Mutations in a helical minibinder against a sigma-70 factor

The site posed a problem of mixed chemistry: its helices presented nonpolar side chains among acidic and basic ones, so a binder had to cover the greasy surface without stranding charges. The target was the DNA-directed RNA polymerase sigma-70 factor of Segatella bryantii, or possibly one domain of it. All structures and outcomes here were predicted by a model, and no binding was measured.

Target sequence: MQEGNYIKPLSLDVIHRWDNAALTMLYRHFYKAMVAYAMQMVGGRNIAEDIVQETFYGSWKNKNTFKTIGMLKAYLFNAVRNESITYLRRQQVTQKHAIHVEQIYREMQTDDNGDLVQHKEELYRQLFMALDEMPEKHREVFLHIMEGKKNHEIAEAMQISVNTVKKIRLRGIEKMRKSLSPEAAALMMIIFA

Starting binder sequence: MSREEELREAIERLEEKTEELFEVKYGGADDDDDDDDEFRERRIERLIRIQIRLIRRIERLES

The predicted pose of the binder on its target:
Amino acid sequence: MQEGNYIKPLSLDVIHRWDNAALTMLYRHFYKAMVAYAMQMVGGRNIAEDIVQETFYGSWKNKNTFKTIGMLKAYLFNAVRNESITYLRRQQVTQKHAIHVEQIYREMQTDDNGDLVQHKEELYRQLFMALDEMPEKHREVFLHIMEGKKNHEIAEAMQISVNTVKKIRLRGIEKMRKSLSPEAAALMMIIFA
Amino acid sequence: MSREEELREAIERLEEKTEELFEVKYGGADDDDDDDDEFRERRIERLIRIQIRLIRRIERLES
Repeated sequence: MQEGNYIKPLSLDVIHRWDNAALTMLYRHFYKAMVAYAMQMVGGRNIAEDIVQETFYGSWKNKNTFKTIGMLKAYLFNAVRNESITYLRRQQVTQKHAIHVEQIYREMQTDDNGDLVQHKEELYRQLFMALDEMPEKHREVFLHIMEGKKNHEIAEAMQISVNTVKKIRLRGIEKMRKSLSPEAAALMMIIFA
Repeated sequence: MSREEELREAIERLEEKTEELFEVKYGGADDDDDDDDEFRERRIERLIRIQIRLIRRIERLES
């Protein structure tokens, strides 16, 4: 039942409470990966972040339940994909560059969300193990990053300087690169860069 | 070429793109005040797209 600076494994029992702990677990496990996924479609970080936040809010409001972690992952990534497509279609109505938007949409249609979710679970496990090996202060910085906080927000929350946050990020990323498989290191860079 | 050679090449390219992204983000310059550099941000986004495509290619080759 520890919460503190430990990175808890993804747990459906926790998720299905749909309380603050469930929301924290969703953000820690999925936020940055889903933002990266949405960025492939919408092309901008701010818009991608809005889409992911709306997806989490929708899931929280509906209090969905899932038989497996794979079903939870598929639901979340499909919801982000659907919201991203909806955003693109609305932009198509307001822009003359419909051909460019349609091309992006067509390229994204070839993704296999089921296979992506299954493979990513192993990579996330490697990443979380590497984070668990960090000193607590360093791990706390990375947990805030996974929740979507910017450097200045992290500095304020932890009452440390922005430069200290930057140094912790750099040192942690350097160390994790040495201990992760190539795929996990790439995912780490996608999430934390 | 063979499936094993394709996998090895995909992994090597993924490592190259990961190193490129690290250098763009942390190499040689203070990165806290330059986040508004549009050329740098576009390069980061392109590298991320390439990394994601390579991860998916590796997954397909391993399955």

The binder had two helices joined by an acidic loop. Each trial altered the working design, meaning the best one so far. Throughout, mutated residues belong to the binder, and the residues they touched belong to the target.

Trial 1 put methionine in place of Leu14, tyrosine in place of Glu15 and leucine in place of Phe22, all in the first helix. Leu14 had rested on Glu183 and Ala186, Glu15 on Pro182, and Phe22 on Leu170, Ile173, Glu174, Arg177 and Met189. By the model, this variant was much less likely to bind. It could not be placed reliably; losing the broad aromatic contact was one possible cause.

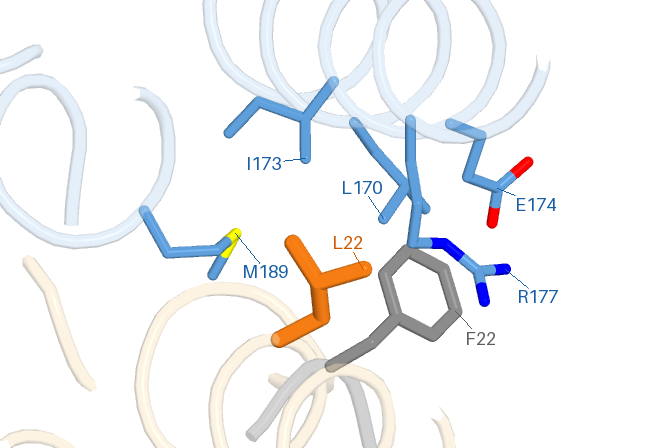
Leucine in place of Phe22 near target Leu170, Ile173 and Met189, with the old side chain gray, the new one orange and target residues blue. The close-ups each come from a single predicted structure, whose polar contacts are dashed; the description keeps to bonds found in a majority of the models.

Trial 2 moved to the second helix, with leucine in place of Ile55, which had grazed the surface around Ala186, and phenylalanine in place of Glu59, which had lain against His119. The modelled interaction was essentially unchanged. In a shifted pose, Leu55 met Met108 and Glu183, while Phe59 reached Met108, Leu116, His119 and Leu123. The wider nonpolar contact brought no net benefit, and the starting design remained.

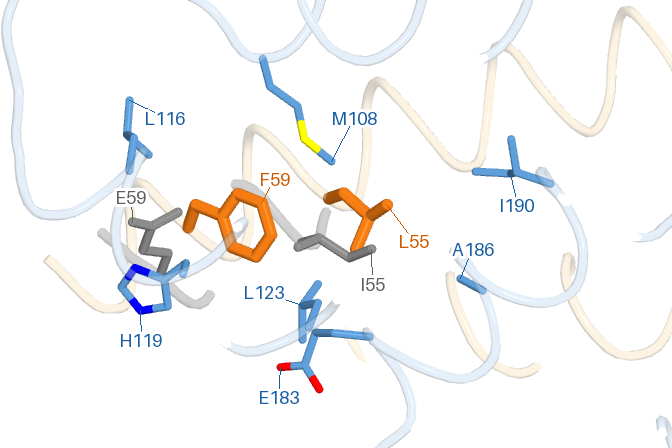
Leucine in place of Ile55 and phenylalanine in place of Glu59, near target Met108, His119 and Glu183.

Trial 3 combined tyrosine in place of Leu14, aspartate in place of Glu41 and serine in place of Glu59. The original residues had touched Glu183 and Ala186, Arg45 (faintly), and His119, respectively. The modelled interaction weakened. The binder sat differently, with Tyr14 on Arg177, Ser59 on Pro182 and Asp41 lacking a steady partner, perhaps because the ring did not fit the leucine's space.

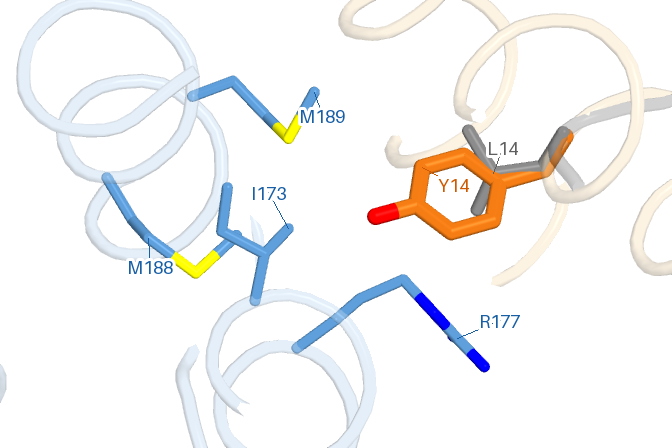
Tyrosine in place of Leu14 near target Arg177 and Met189, with the old binder laid onto the new pose.

Trial 4 introduced tryptophan in place of Leu14, phenylalanine in place of Tyr26 and arginine in place of Glu62. Leu14 had covered Glu183 and Ala186, Tyr26 had covered Leu170 and Ile173, and Glu62 had sat near the like charge of Glu183. Binding became far less likely in the model. No dependable pose emerged, so any benefit of the charge reversal may have been masked by the other mutations.

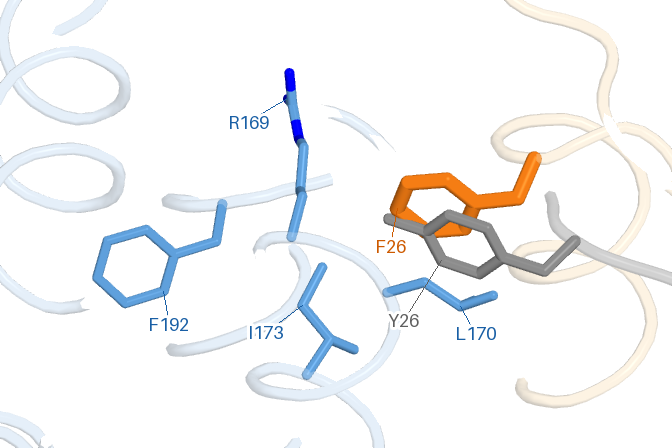
Phenylalanine in place of Tyr26, near target Leu170 and Ile173.

Trial 5 used alanine in place of Leu14, the neighbour of Glu183 and Ala186, and phenylalanine in place of Arg49, which had hydrogen-bonded to the Met39 backbone. The modelled interaction was much weaker, with no settled placement. Reduced packing, the lost hydrogen bond, or both could have been responsible.

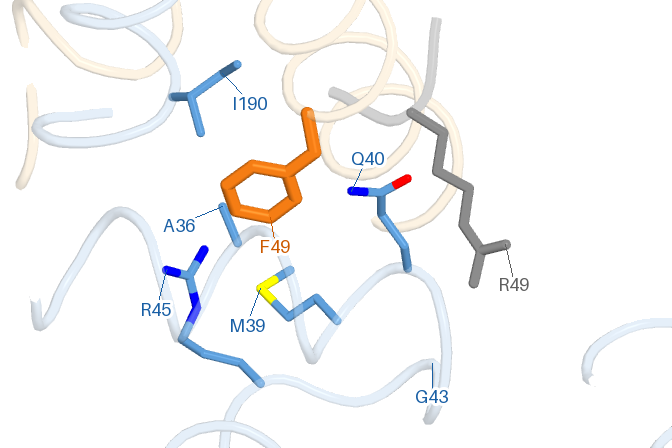
Phenylalanine in place of Arg49 near target Met39 and Gln40, with the variant laid onto the earlier pose.

Trial 6 placed tyrosine in place of Glu59, beside His119, and lysine in place of Glu62, beside Glu183. The model found this variant much more likely to bind, and it became the working design. Tyr59 packed on Asp115 and His119 and hydrogen-bonded to the Asp115 backbone, while Lys62 formed a salt bridge with Glu183. The pose shifted, bringing binder Arg49 to target Glu107 and binder Ile52 to target Ile104 and Met108. Turning repulsion into attraction probably helped, although its share could not be separated from the ring's.

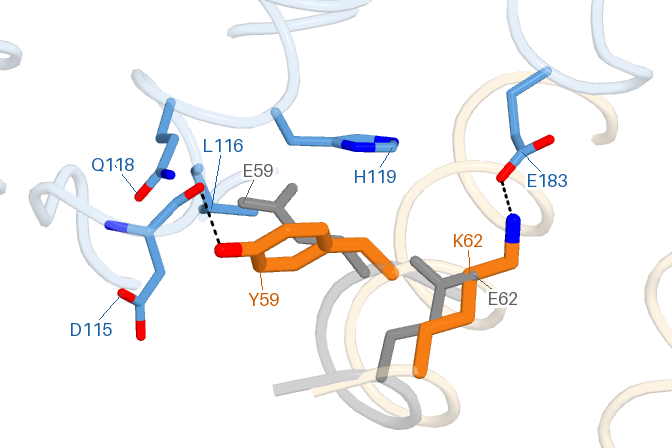
Tyrosine in place of Glu59 and lysine in place of Glu62, near target Asp115, His119 and Glu183.

Trial 7 tested arginine in place of Glu45, valine in place of Ile58 and arginine in place of Tyr59. Glu45 had brushed His100, Ile58 had leaned on Glu183, and Tyr59 had engaged Asp115 and His119. The modelled interaction grew weaker. Binder Arg45 found no lasting partner, Val58 kept Glu183, and Arg59 lay on Leu116 and His119. Loss of the ring may have mattered, as may the broken salt bridge between binder Arg49 and target Glu107.

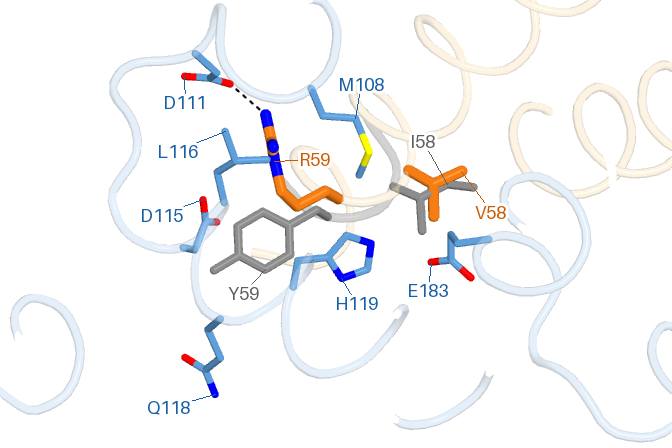
Valine in place of Ile58 and arginine in place of Tyr59, near target Asp115, His119 and Glu183.

Trial 8 had tyrosine in place of Ile48, which had packed on Ile104 and Ile190, and asparagine in place of Arg49, which had paired with Glu107 and touched Met108. The variant was far less likely to bind, by the model. Tyr48 contacted His100 and Ile190, and Asn49 hydrogen-bonded to Gln103. These contacts apparently did not repay the lost packing and charge pairing.

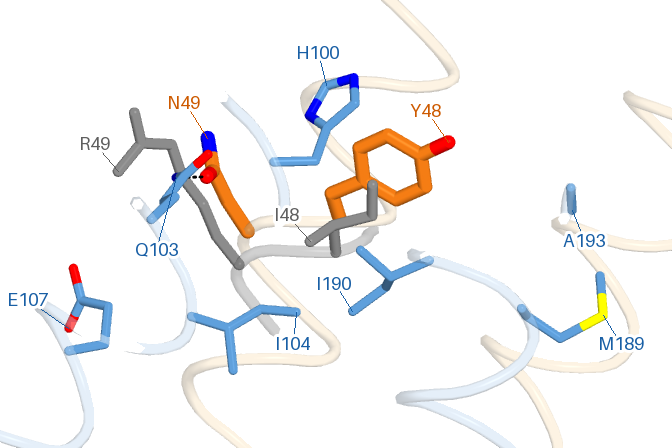
Tyrosine in place of Ile48 and asparagine in place of Arg49, near target His100, Gln103, Glu107 and Ile190.

Trial 9 paired aspartate in place of Glu15, which had rested on Pro182, with phenylalanine in place of Ile55, which had rested on Glu183. The modelled interaction weakened sharply, leaving the binder's position uncertain. The ring may have crowded the interface, and aspartate favors helices less than glutamate does.

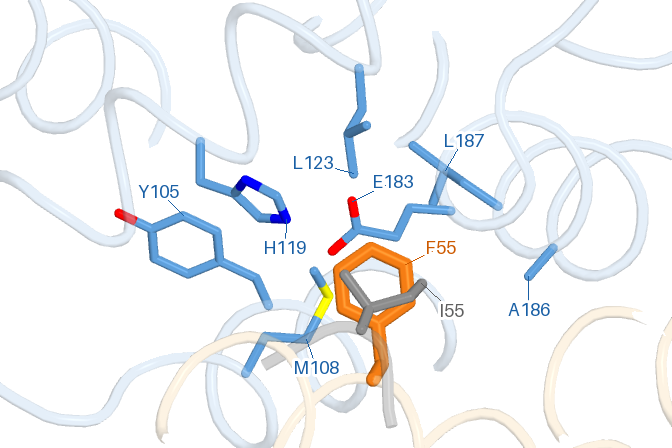
Phenylalanine in place of Ile55, near target Met108, Glu183 and Ala186.

Trial 10 brought lysine in place of Ile48, leucine in place of Gln51 and leucine in place of Ile55. Ile48 had touched Ile104 and Ile190, Gln51 had touched Ile190, and Ile55 had touched Glu183. The modelled interaction strengthened, and all three mutations were carried forward. Lys48 packed on Ile190 and Ala193 and hydrogen-bonded to both backbones, Leu51 covered Ile190, and Leu55 added Ala186. Lysine plausibly suited the exposed carbonyls at the end of the target chain, and the leucines its nonpolar face. The gain came although binder Lys25 lost a hydrogen bond to target Ala193 and binder Arg49 lost its salt bridge.

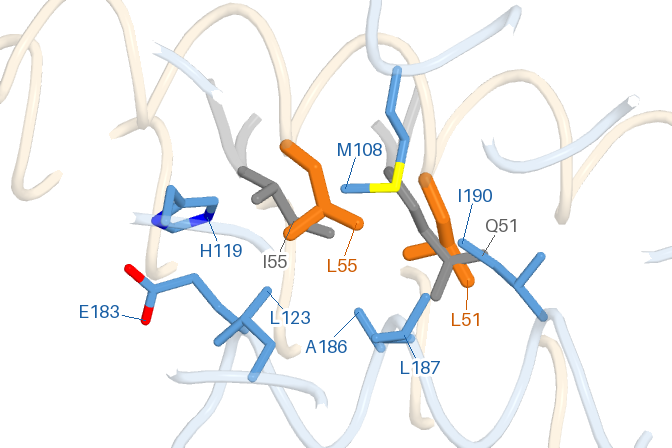
Leucine in place of both Gln51 and Ile55, near target Glu183, Ala186 and Ile190.

Trial 11 comprised tyrosine in place of Phe22, lysine in place of Leu51 and arginine in place of Tyr59. Phe22 had occupied the patch around Ile173, Leu51 had covered Ile190, and Tyr59 had packed on His119 and hydrogen-bonded to the Asp115 and Leu116 backbones. The model rated binding much less likely. Tyr22 kept its packing and added a hydrogen bond to Glu174, but Lys51 brought charge against Ala186 and Ile190, and Arg59 made neither backbone bond. Those two changes seemed the likelier costs.

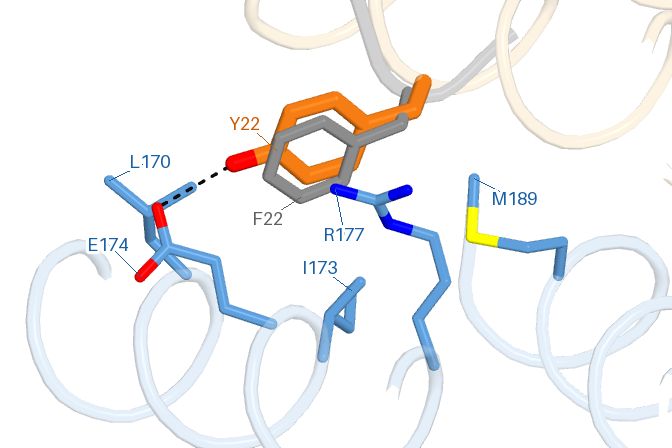
Tyrosine in place of Phe22, near target Ile173, Glu174 and Met189.

Trial 12 set phenylalanine in place of Leu14, phenylalanine in place of Thr18 and aspartate in place of Lys48. Leu14 had contacted Pro182, Glu183 and Ala186, Thr18 had contacted Met189, and Lys48 had bonded to Ile190 and Ala193. A much weaker modelled interaction followed, without a trustworthy pose. The rings may have been too bulky, and aspartate cannot ordinarily donate hydrogen bonds to carbonyls.

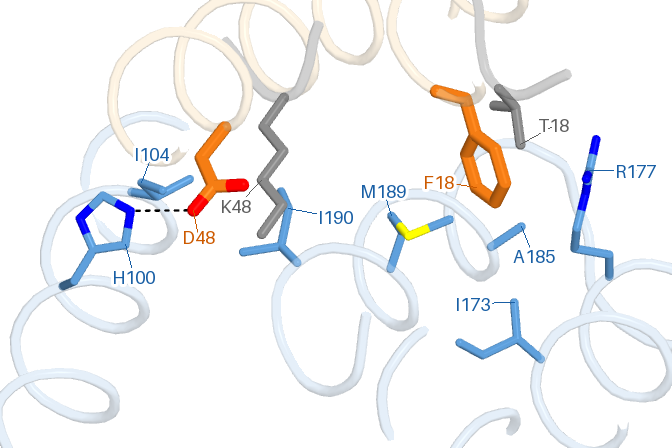
Phenylalanine in place of Thr18 and aspartate in place of Lys48, near target Met189 and Ile190.

Trial 13 carried glutamine in place of Glu15, phenylalanine in place of Asp31 and phenylalanine in place of Tyr59. Glu15 had touched Pro182, the loop residue Asp31 had lacked a regular partner, and Tyr59 had bonded to Asp115 and Leu116. By the model, binding was about as likely as before, and the working design stood. Gln15 kept Pro182, Phe31 engaged Lys166, and Phe59 packed on Leu116, His119, Lys120 and Leu123. Binder Asp33 also reached target Lys150 and Asn151. Either the tyrosine hydroxyl mattered little or the new contacts offset its loss.

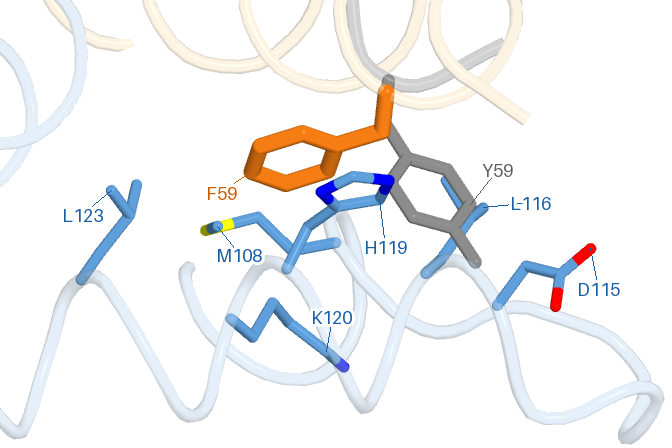
Phenylalanine in place of Tyr59, near target Leu116, His119, Lys120 and Leu123.

Trial 14 examined phenylalanine in place of Tyr26, leucine in place of Asp34 and asparagine in place of Lys48. Tyr26 had lain on Leu170 and Ile173, Asp34 had skimmed Asn151, and Lys48 had held Ile190 and Ala193. The modelled interaction became weaker. Phe26 packed on Arg169, Ile173 and Ala193, and Leu34 had no stable contact. Asn48 touched Ile190 but was perhaps too short to keep the backbone hydrogen bonds.

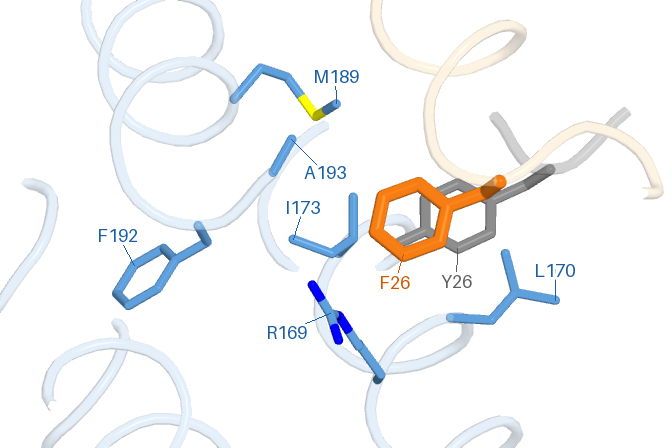
Phenylalanine in place of Tyr26, near target Arg169, Ile173 and Ala193.

Trial 15 joined asparagine in place of Leu14, which had sat on Pro182, Glu183 and Ala186, with tyrosine in place of Lys48, the partner of Ile190 and Ala193. The model made binding far less likely and offered no firm pose. Losing nonpolar packing and the lysine's hydrogen bonds together was a plausible explanation.

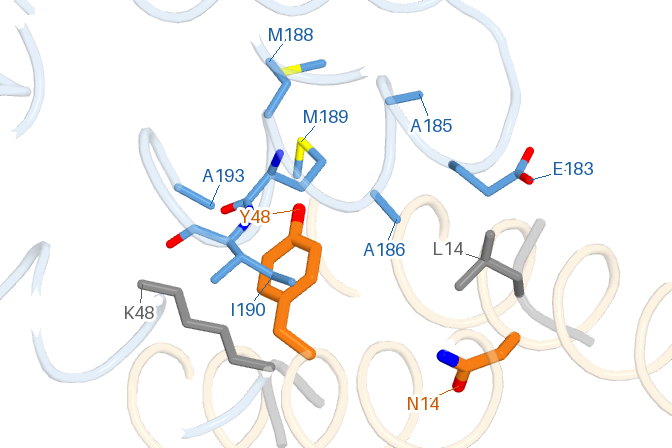
Asparagine in place of Leu14 and tyrosine in place of Lys48 near target Ala186 and Ile190, with the variant laid onto the earlier pose.

Trial 16 put aspartate in place of Glu19, the salt-bridge partner of Arg177, and proline in place of Leu55, which had packed on Glu183 and Ala186. The modelled interaction was far weaker. Asp19 preserved the salt bridge, whereas Pro55 kept only Glu183, and binder Lys48 no longer packed on target Ala193. Proline probably distorted the second helix.

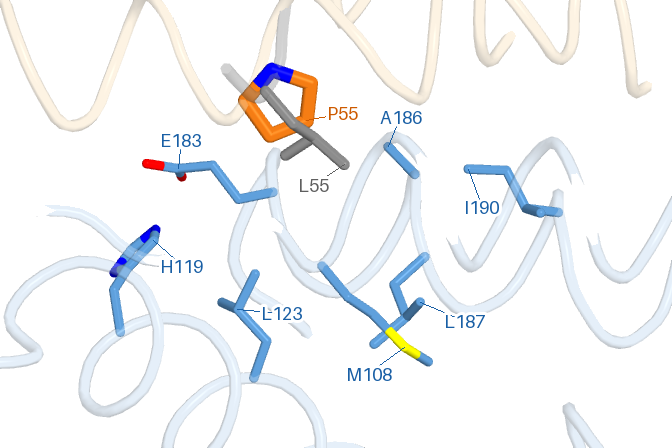
Proline in place of Leu55, near target Glu183 and Ala186.

The best design overall came from trial 10 and carried Lys48, Leu51, Leu55, Tyr59 and Lys62. Its interface was confidently predicted, and by the model it was much more likely to bind than the starting design.

Final binder sequence: MSREEELREAIERLEEKTEELFEVKYGGADDDDDDDDEFRERRIERLKRILIRLLRRIYRLKS

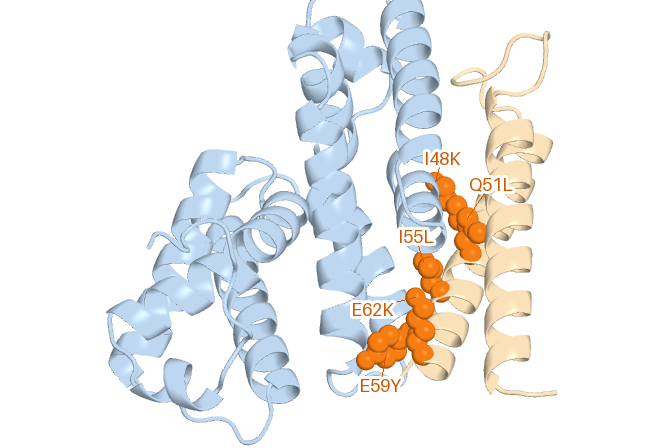
The final complex, with the target pale blue, the binder pale orange and side chains that differ from the start as orange spheres.

The predictions favored a nonpolar core with matched polar groups at its edges, although no mutation was tested alone. In the binder's first helix, that meant leucine at position 14 against target Ala186, aromatic rings at 22 and 26 over target Leu170 and Ile173, and an acid at 19 facing target Arg177. In the second, it meant leucines at 51 and 55 on target Ile190 and Ala186, an aromatic ring at 59 beside target His119, and lysines at 48 and 62 for the target's terminal backbone and Glu183. Designs fared worse whenever binder Leu14 or Lys48 was replaced, or when they included lysine at 51, phenylalanine or proline at 55, or arginine or serine at 59. Additional contacts did not by themselves ensure a stronger modelled interaction.